A phenylalanine on a helix of the target offered a flat, nonpolar surface among charged neighbours, and the starting nanobody gathered several side chains around it. The target was a lipoate--protein ligase from a Candidatus Diapherotrites archaeon, possibly a single domain of that enzyme. All structures and effects described here were computed by predicting each complex and comparing the interfaces, and none was measured.

Target sequence: MYKIPQGKLVKIELDFDPKGKLIEAVKVTGDFFIYPEDSIRMIENRFMGLPLDKKFMAESLSGFLAENEIQVFGFSPEDLAHAILMAAGMEK

Starting nanobody sequence: QVQLQESGGGLVQAGGSLRLSCAASGNIFSSGQMGWYRQAPGKEREFVAAILSSGLAAYADSVKGRFTISRDNAKNTVYLQMNSLKPEDTAVYYCASGQGRYWGQGTQVTVSS

In silico complex, binder last:
Amino acid sequence: MYKIPQGKLVKIELDFDPKGKLIEAVKVTGDFFIYPEDSIRMIENRFMGLPLDKKFMAESLSGFLAENEIQVFGFSPEDLAHAILMAAGMEK
Amino acid sequence: QVQLQESGGGLVQAGGSLRLSCAASGNIFSSGQMGWYRQAPGKEREFVAAILSSGLAAYADSVKGRFTISRDNAKNTVYLQMNSLKPEDTAVYYCASGQGRYWGQGTQVTVSS
């Protein structure tokens, strides 16, 4: 579980390849609103195969949200990328 | 139909350099991330580098500072410049798109000491 810098809590369950540092699966739960309602699964799927790199993940998610008209309240793409790196033990 | 074609592999001495190229189908090249992966005999596939359509790149720690990924959108081509090569870099190098869903056939890189 991770508290983002702006006060919201997200819980990250992460599978990743420790040698390649690629995301294999992620599940995101916590204090956020997302529209359309079931879009969190689309976001989780978008992270599969991404490298564990903060800017790369954040920019990838930002583009994906815009392309699919997904709205998220409670965290930014940068917040989620940071939380994923914390789950991987790569950032505090 | 997605097609990825790697080239530029070969035998090189430690400390040397190689540049790999990957020609990709236009649609998948312009809309997705492109990446390089490698697999040595008897080992699991390993991420090397990835680049977004914006040009933003990410690298595995083992190659940071030595390898550079780049893209030429006009040629639908991704490059991997490999400098300061080490014997540990010996592997088949694969170009991939779709976050690893589409792969080329691979090109062998062998680094001798």
């Amino acid at each position: 579980m991770y508290k983002i810098p702006q006060g919201k809590l997200v819980k990250i369950e992460l599978d990743f390849d420790p040698k390649g540092k690629l995301i294999e699966a992620v599940k995101v739960t916590g204090d956020f609103f997302i529209y359309p309602e079931d879009s969190i699964r689309m976001i989780e799927n978008r992270f599969m195969g991404l490298p564990l790199d903060k800017k790369f993940m954040a920019e990838s998610l930002s583009g994906f949200l815009a392309e699919n008209e997904i709205q998220v309240f409670g965290f930014s793409p940068e917040d989620l990328a940071h939380a994923i790196l914390m789950a991987a033990g790569m950032e505090k | 139909q997605v097609q990825l074609q790697e080239s530029g592999g070969g035998l090189v001495q430690a400390g040397g350099s190689l540049r790999l190229s990957c020609a990709a189908s236009g649609n998948i090249f312009s809309s997705g991330q492109m990446g390089w992966y490698r697999q040595a005999p008897g080992k699991e596939r390993e991420f090397v580098a990835a680049i977004l359509s914006s040009g933003l790149a990410a690298y595995a720690d083992s190659v940071k500072g030595r390898f550079t990924i780049s893209r030429d959108n006009a040629k639908n081509t991704v490059y991997l410049q490999m400098n300061s090569l080490k014997p540990e870099d010996t592997a088949v190098y694969y170009c991939a798109s779709g976050q690893g869903r589409y792969w080329g056939q691979g090109t062998q890189v062998t680094v001798s000491s």

Residues are numbered sequentially along each chain, without an antibody numbering scheme. The phenylalanine was target F56, flanked on its helix by K55, E59 and S60. Nearby lay the target's helical N45 and R46, a loop containing M48, G49, L50, P51 and D53, and L22 on a strand.

The nanobody packed against target F56 with Q33 from CDR1 and with A50, L52 and A58 from CDR2. Its L56 lay against target K55 and E59, and its S54 hydrogen-bonded to E59. From CDR3, Q99 reached target R46 and M48, while the nanobody's framework residues Y37 and F47 rested on target L22. Each mutant was made from, and compared with, the best design so far, called the reference. At first this was the starting nanobody.

## Q33Y in CDR1

The predicted effect of Q33Y was negative. The nanobody's Q33 had packed against target F56, but with tyrosine there the complex could not be modelled with confidence. An aromatic ring can be a good partner for a phenylalanine, provided it has room to approach at a suitable angle. The rigid tyrosine may have been harder to fit than the slender, flexible glutamine, although no reliable contacts were available to confirm this. The starting design remained the reference.

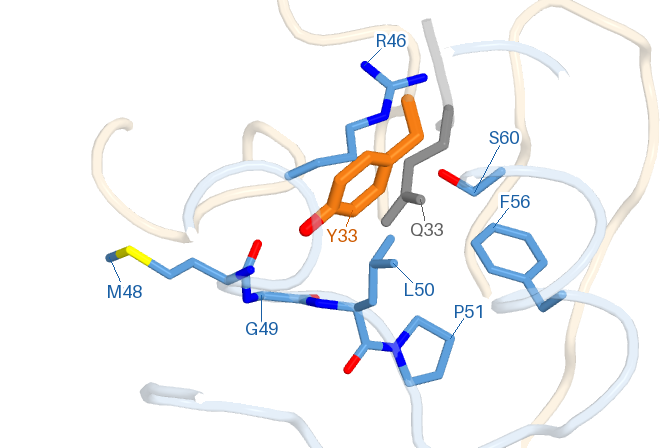
Q33Y is shown near target R46, G49, P51 and F56, with the old side chain in gray, the new one in orange and target residues in blue. The close-ups each come from a single predicted structure, whose polar contacts are dashed; some don't hold up in repeat predictions, and the text doesn't count them.

## L56V in CDR2

With L56V, predicted binding was improved. The nanobody's leucine had packed against target K55 and E59, and valine kept these partners while adding target F56. Elsewhere, nanobody F47 lost its contact with target G20.

Lysine and glutamate carry their charges at the ends of hydrocarbon stems, so a nonpolar side chain can lie comfortably along them. The shorter valine probably let this part of CDR2 settle closer to the helix and its phenylalanine. L56V was carried forward into the reference.

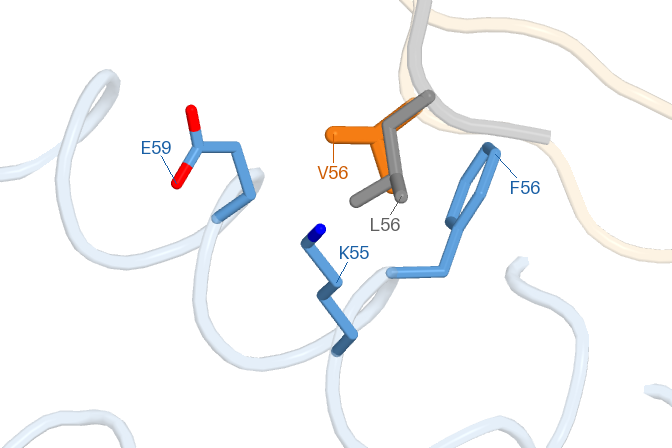
L56V is shown with target K55, F56 and E59.

## L52I in CDR2

L52I was predicted to be beneficial. In the reference, nanobody L52 touched target F56, E59 and S60, whereas isoleucine touched only F56 and E59. The gains appeared elsewhere: nanobody Q33 formed a hydrogen bond to the backbone of target G49, and nanobody Q99 bonded to the backbone of target N45 and packed against R46.

Leucine and isoleucine are nearly the same size, but isoleucine branches closer to the main chain. That change of shape may have seated the nanobody so that its other loops met the target better. The reference now became L52I/L56V.

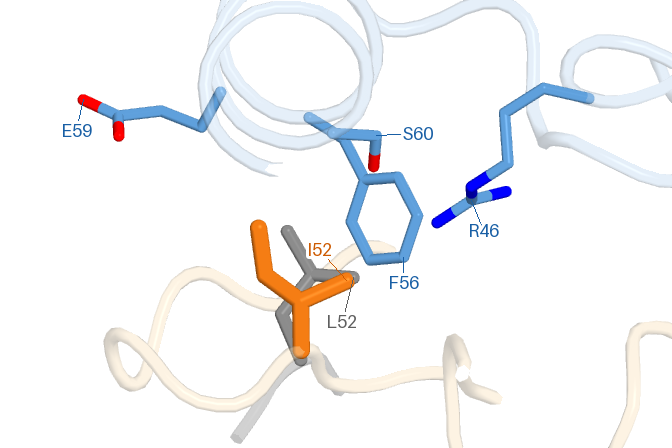
L52I is shown with target R46, F56, E59 and S60.

## Q99N in CDR3

Q99N reduced predicted binding. Nanobody Q99 had hydrogen-bonded to the backbone of target N45, R46 and M48, and had also bonded to and packed against the R46 side chain. Asparagine merely grazed target N45, M48 and L50.

The two residues end in the same amide, but asparagine is shorter by one methylene group. Backbone partners have little freedom to move toward a side chain, so the loss of reach was the likely cause. Glutamine was retained.

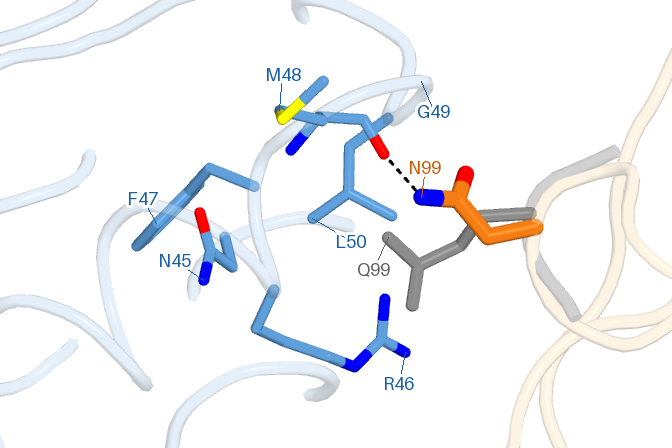
Q99N is shown beside the target stretch from N45 to L50.

## A50W in CDR2

A50W was predicted to be strongly deleterious. The nanobody's alanine had touched target F56, and tryptophan packed against both F56 and P51. Meanwhile, nanobody Q33 exchanged its bond to the backbone of target G49 for one to R46, and nanobody Q99 stopped packing against R46.

Wider packing at the mutated position therefore did not make a better interface. The contacts did not fully explain so large a penalty, but the bulky indole may have wedged the surfaces apart or crowded neighbouring side chains. The reference was unchanged.

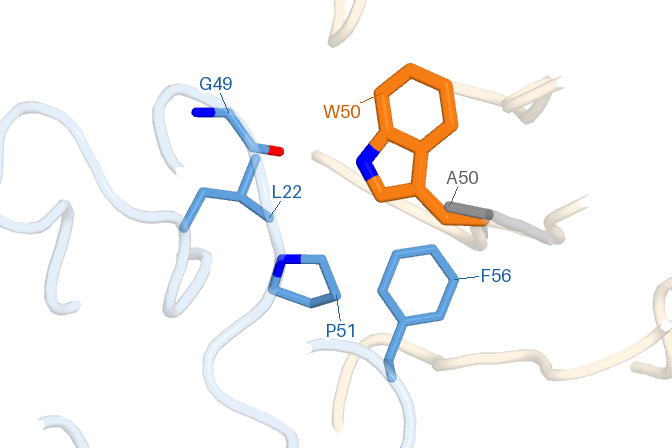
A50W is shown with target L22, G49, P51 and F56.

## V56F in CDR2

For V56F, the predicted effect was strongly negative. Valine had fitted against target K55, F56 and E59, while the mutant yielded no trustworthy binding arrangement. Together with the earlier preference for valine over leucine, this suggested a shallow spot suited to a compact side chain. A phenyl ring was nonpolar too, but presumably demanded more space than the helix surface allowed. Valine stayed in the reference.

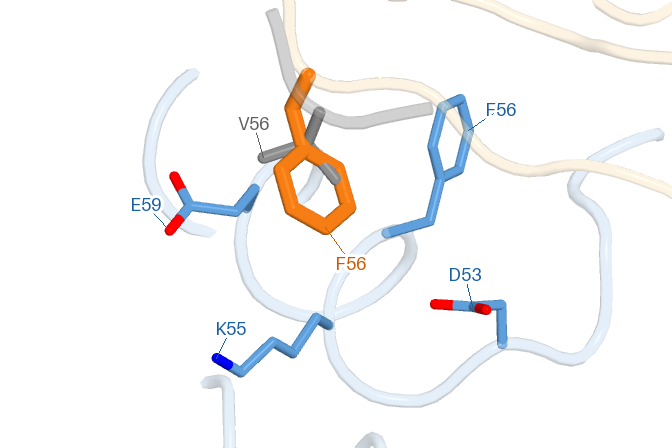
The nanobody's V56F mutation is shown with target D53, K55, F56 and E59.

## I52W in CDR2

Predicted binding was greatly reduced by I52W. Nanobody I52 had packed against target F56 and E59, and with tryptophan in its place the nanobody could no longer be positioned reliably. Both leucine and isoleucine had been accommodated here, so the much larger, flat indole probably exceeded the room between CDR2 and the target helix. The mutation was discarded.

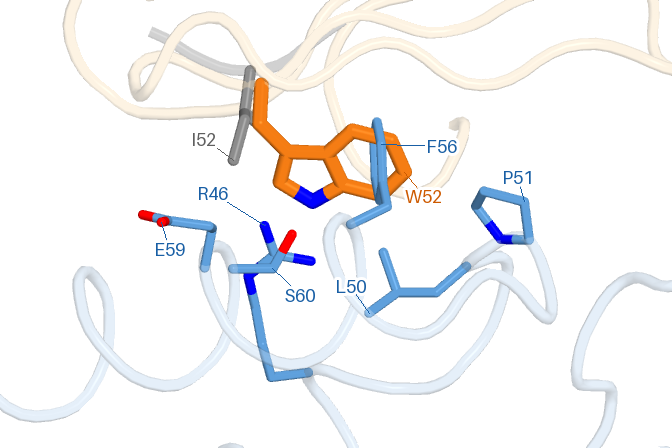
I52W is laid onto the reference pose, with target R46, L50, P51, F56, E59 and S60.

## Q99D in CDR3

Q99D had a negative predicted effect. Glutamine's bonds to target N45, R46 and M48 disappeared, and aspartate made no persistent contact with the target. Nanobody Q33 also lost its bond to the backbone of target G49.

An acidic residue might have seemed a natural partner for target R46, but no salt bridge appeared. Aspartate is short, like asparagine, and its charged side chain cannot donate hydrogen bonds to backbone carbonyls. Both mutants were consistent with a need for glutamine's reach, and Q99 was kept.

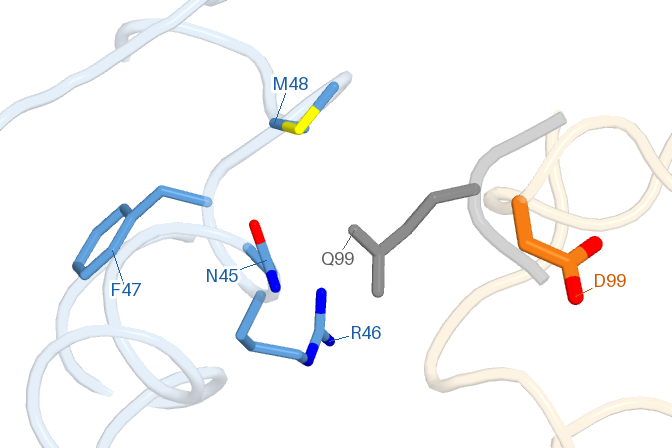
Q99D is shown with target N45, R46, F47 and M48.

## A50Q in CDR2

The predicted effect of A50Q was positive. Where the nanobody's alanine had touched only target F56, glutamine packed against P51 and F56 and hydrogen-bonded to the backbone of G49. Nanobody Q33 gave up its own contacts with target G49 and F56 and bonded to R46 instead.

Tryptophan had reached the same packing partners, and had also redirected Q33, so those changes alone could not account for the gain. Glutamine probably suited the position because it could bend into the available space and offer an amide to the loop backbone. The reference became A50Q/L52I/L56V.

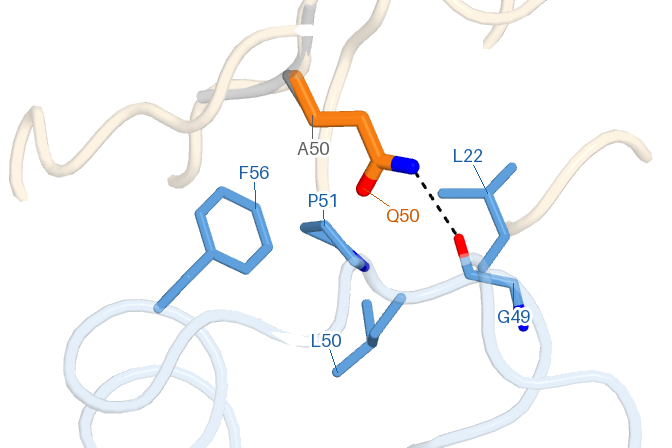
A50Q is shown with target L22, G49, L50, P51 and F56.

## G100R in CDR3

G100R left predicted binding essentially unchanged. The nanobody's glycine had no lasting contact with the target, and arginine only brushed target L22 and G49. Neither offered a negative charge to pair with, and the long side chain probably remained largely in solvent. Although next to Q99 in sequence, this position seemed to contribute little, and the reference kept glycine.

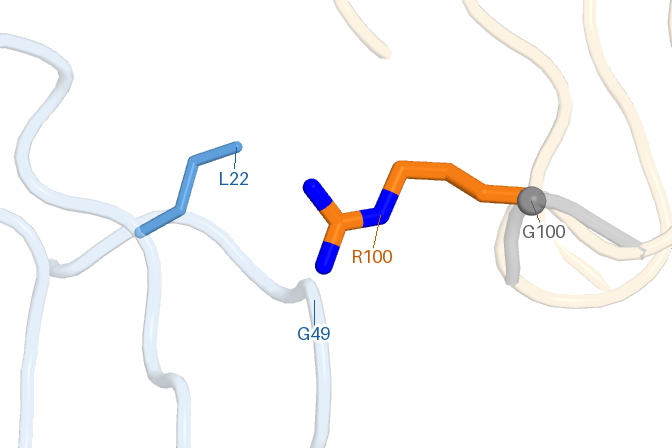
G100R is shown with target L22 and G49.

## S31N in CDR1

S31N was predicted to be neutral. Nanobody S31 had made no consistent contact, and asparagine came only into marginal contact with target R46 and E67. Nanobody Q33 lost its hydrogen bond to R46. Exchanging small polar residues at the rim of an interface often matters little, since water can satisfy either one. The mutation was not adopted.

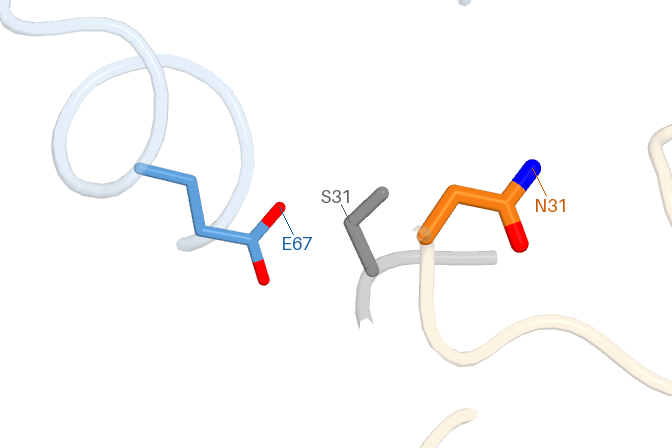
S31N is shown with target E67.

## I52P in CDR2

A large reduction in predicted binding followed I52P. Isoleucine had rested on target F56 and E59, but the proline mutant gave no dependable model of the complex. Proline restricts the backbone, lacks an amide hydrogen and projects less far than isoleucine. It may therefore have distorted CDR2 while also removing useful packing. Isoleucine remained in the reference.

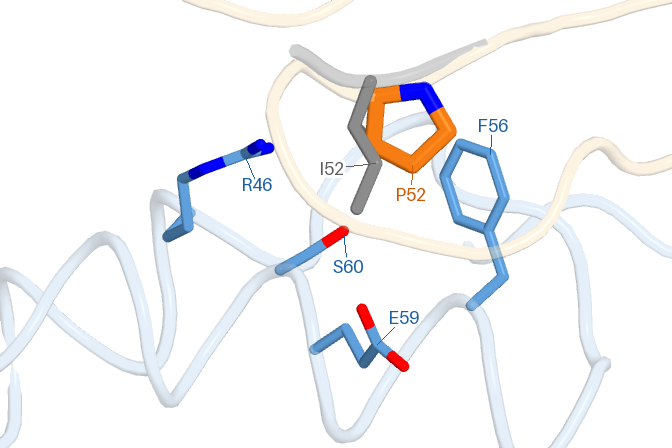
I52P is laid onto the reference pose, with target R46, F56, E59 and S60.

## S31H in CDR1

With S31H, predicted binding was about the same. Unlike serine, histidine packed against and hydrogen-bonded to target E67, and its backbone bonded to target R46. Nanobody Q99 gained a hydrogen bond to R46, while nanobody Q33 lost one.

These new contacts brought no clear advantage. Exposed hydrogen bonds largely replace bonds to water, and target R46 may simply have traded partners. The reference kept serine.

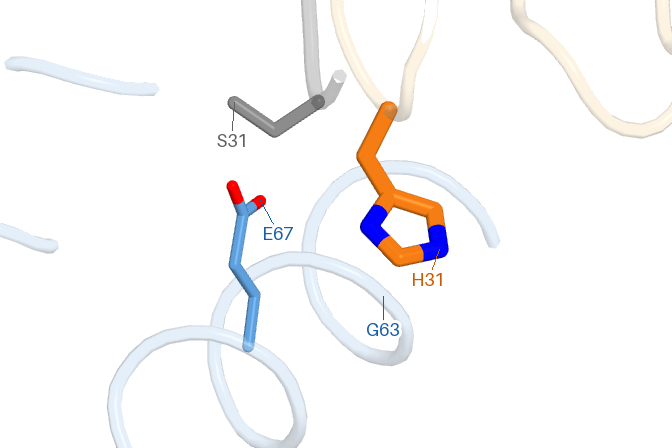
S31H is shown with target G63 and E67.

## I51D in CDR2

The predicted effect of I51D was strongly negative. Nanobody I51 had only grazed target F56, yet the aspartate mutant could not be placed on the target with any confidence. Lost target contacts could hardly explain this. In nanobodies, this isoleucine usually points inward and supports CDR2, so a charge there may have disturbed the loop that presented Q50 and I52. The mutation was dropped.

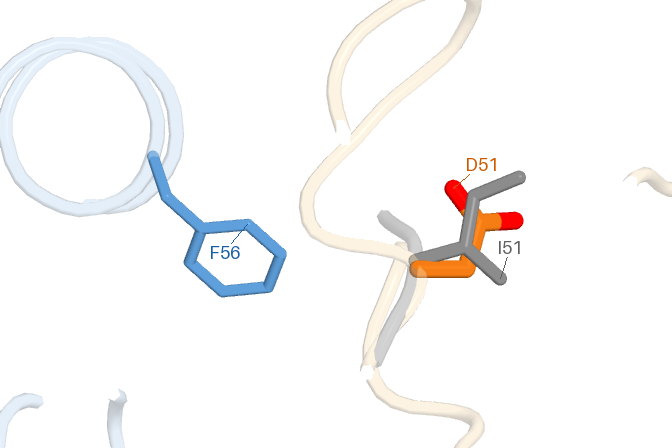
I51D is laid onto the reference pose, with target F56.

## I51N in CDR2

I51N was predicted to be deleterious. Like isoleucine, asparagine made only glancing contact with target F56. Nanobody Q99 gained a bond to target R46 and nanobody Q33 lost one, but the same exchange had accompanied the neutral S31H, so the contacts did not explain the decline. An uncharged polar group is generally easier to bury than a charge, which would fit a smaller penalty than aspartate's at an inward-facing position. The reference stood.

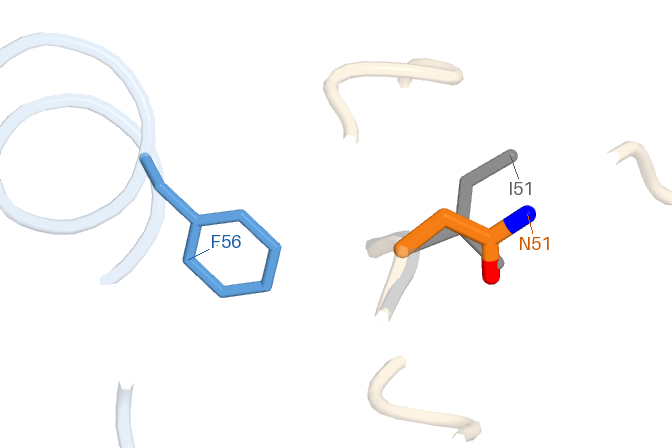
I51N is shown with target F56.

## I51P in CDR2

I51P sharply reduced predicted binding. The reference's faint contact between nanobody I51 and target F56 gave way to a complex with no well-defined arrangement. Proline probably disrupted the strand leading into CDR2 and filled isoleucine's space poorly. Along with aspartate and asparagine, it pointed to a supporting role for I51 within the nanobody, and isoleucine was retained.

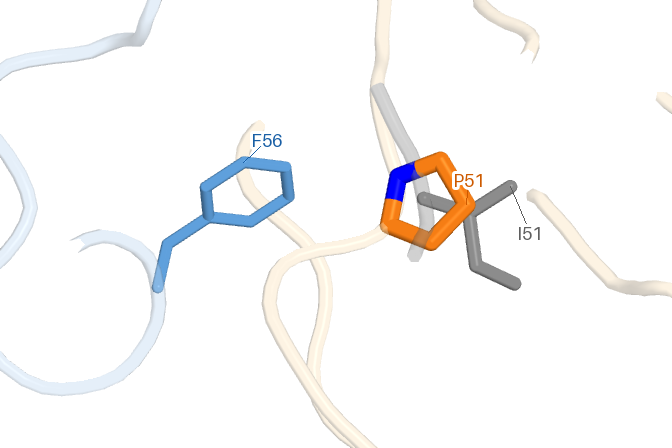
I51P is laid onto the reference pose, with target F56.

## The resulting design

The best design overall was A50Q/L52I/L56V, with all its mutations in CDR2. Its predicted binding was greatly improved over the starting nanobody, although the modelled interface was only moderately confident.

Final nanobody sequence: QVQLQESGGGLVQAGGSLRLSCAASGNIFSSGQMGWYRQAPGKEREFVAQIISSGVAAYADSVKGRFTISRDNAKNTVYLQMNSLKPEDTAVYYCASGQGRYWGQGTQVTVSS

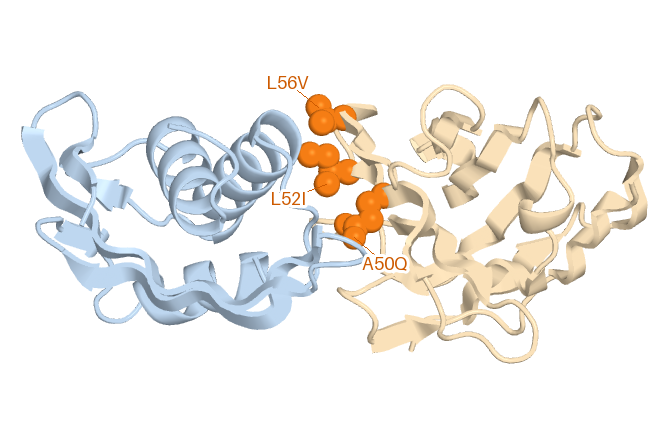
The whole final complex is shown with the target in pale blue, the nanobody in pale orange and the side chains that differ from the start as orange spheres.

The predictions favored close, modestly sized packing around target F56. On the nanobody, this meant the branched aliphatic residues I52 and V56 against the target helix, with I51 apparently supporting the loop. They also favored long, flexible amides facing the target's backbone: Q50 for target G49, and Q99 for target N45, R46 and M48.

The modelled interface further relied on nanobody Q33 bonding to target R46, S54 bonding to E59, A58 packing on P51, D53 and F56, and F47 resting on L22 and P51, though of these only Q33 was varied. The substitutions tried at nanobody positions 31 and 100 made little difference. The predictions argued against bulky aromatic residues at nanobody positions 33, 50, 52 and 56, shorter side chains at 99, proline at 51 or 52, and polar or charged replacements for I51.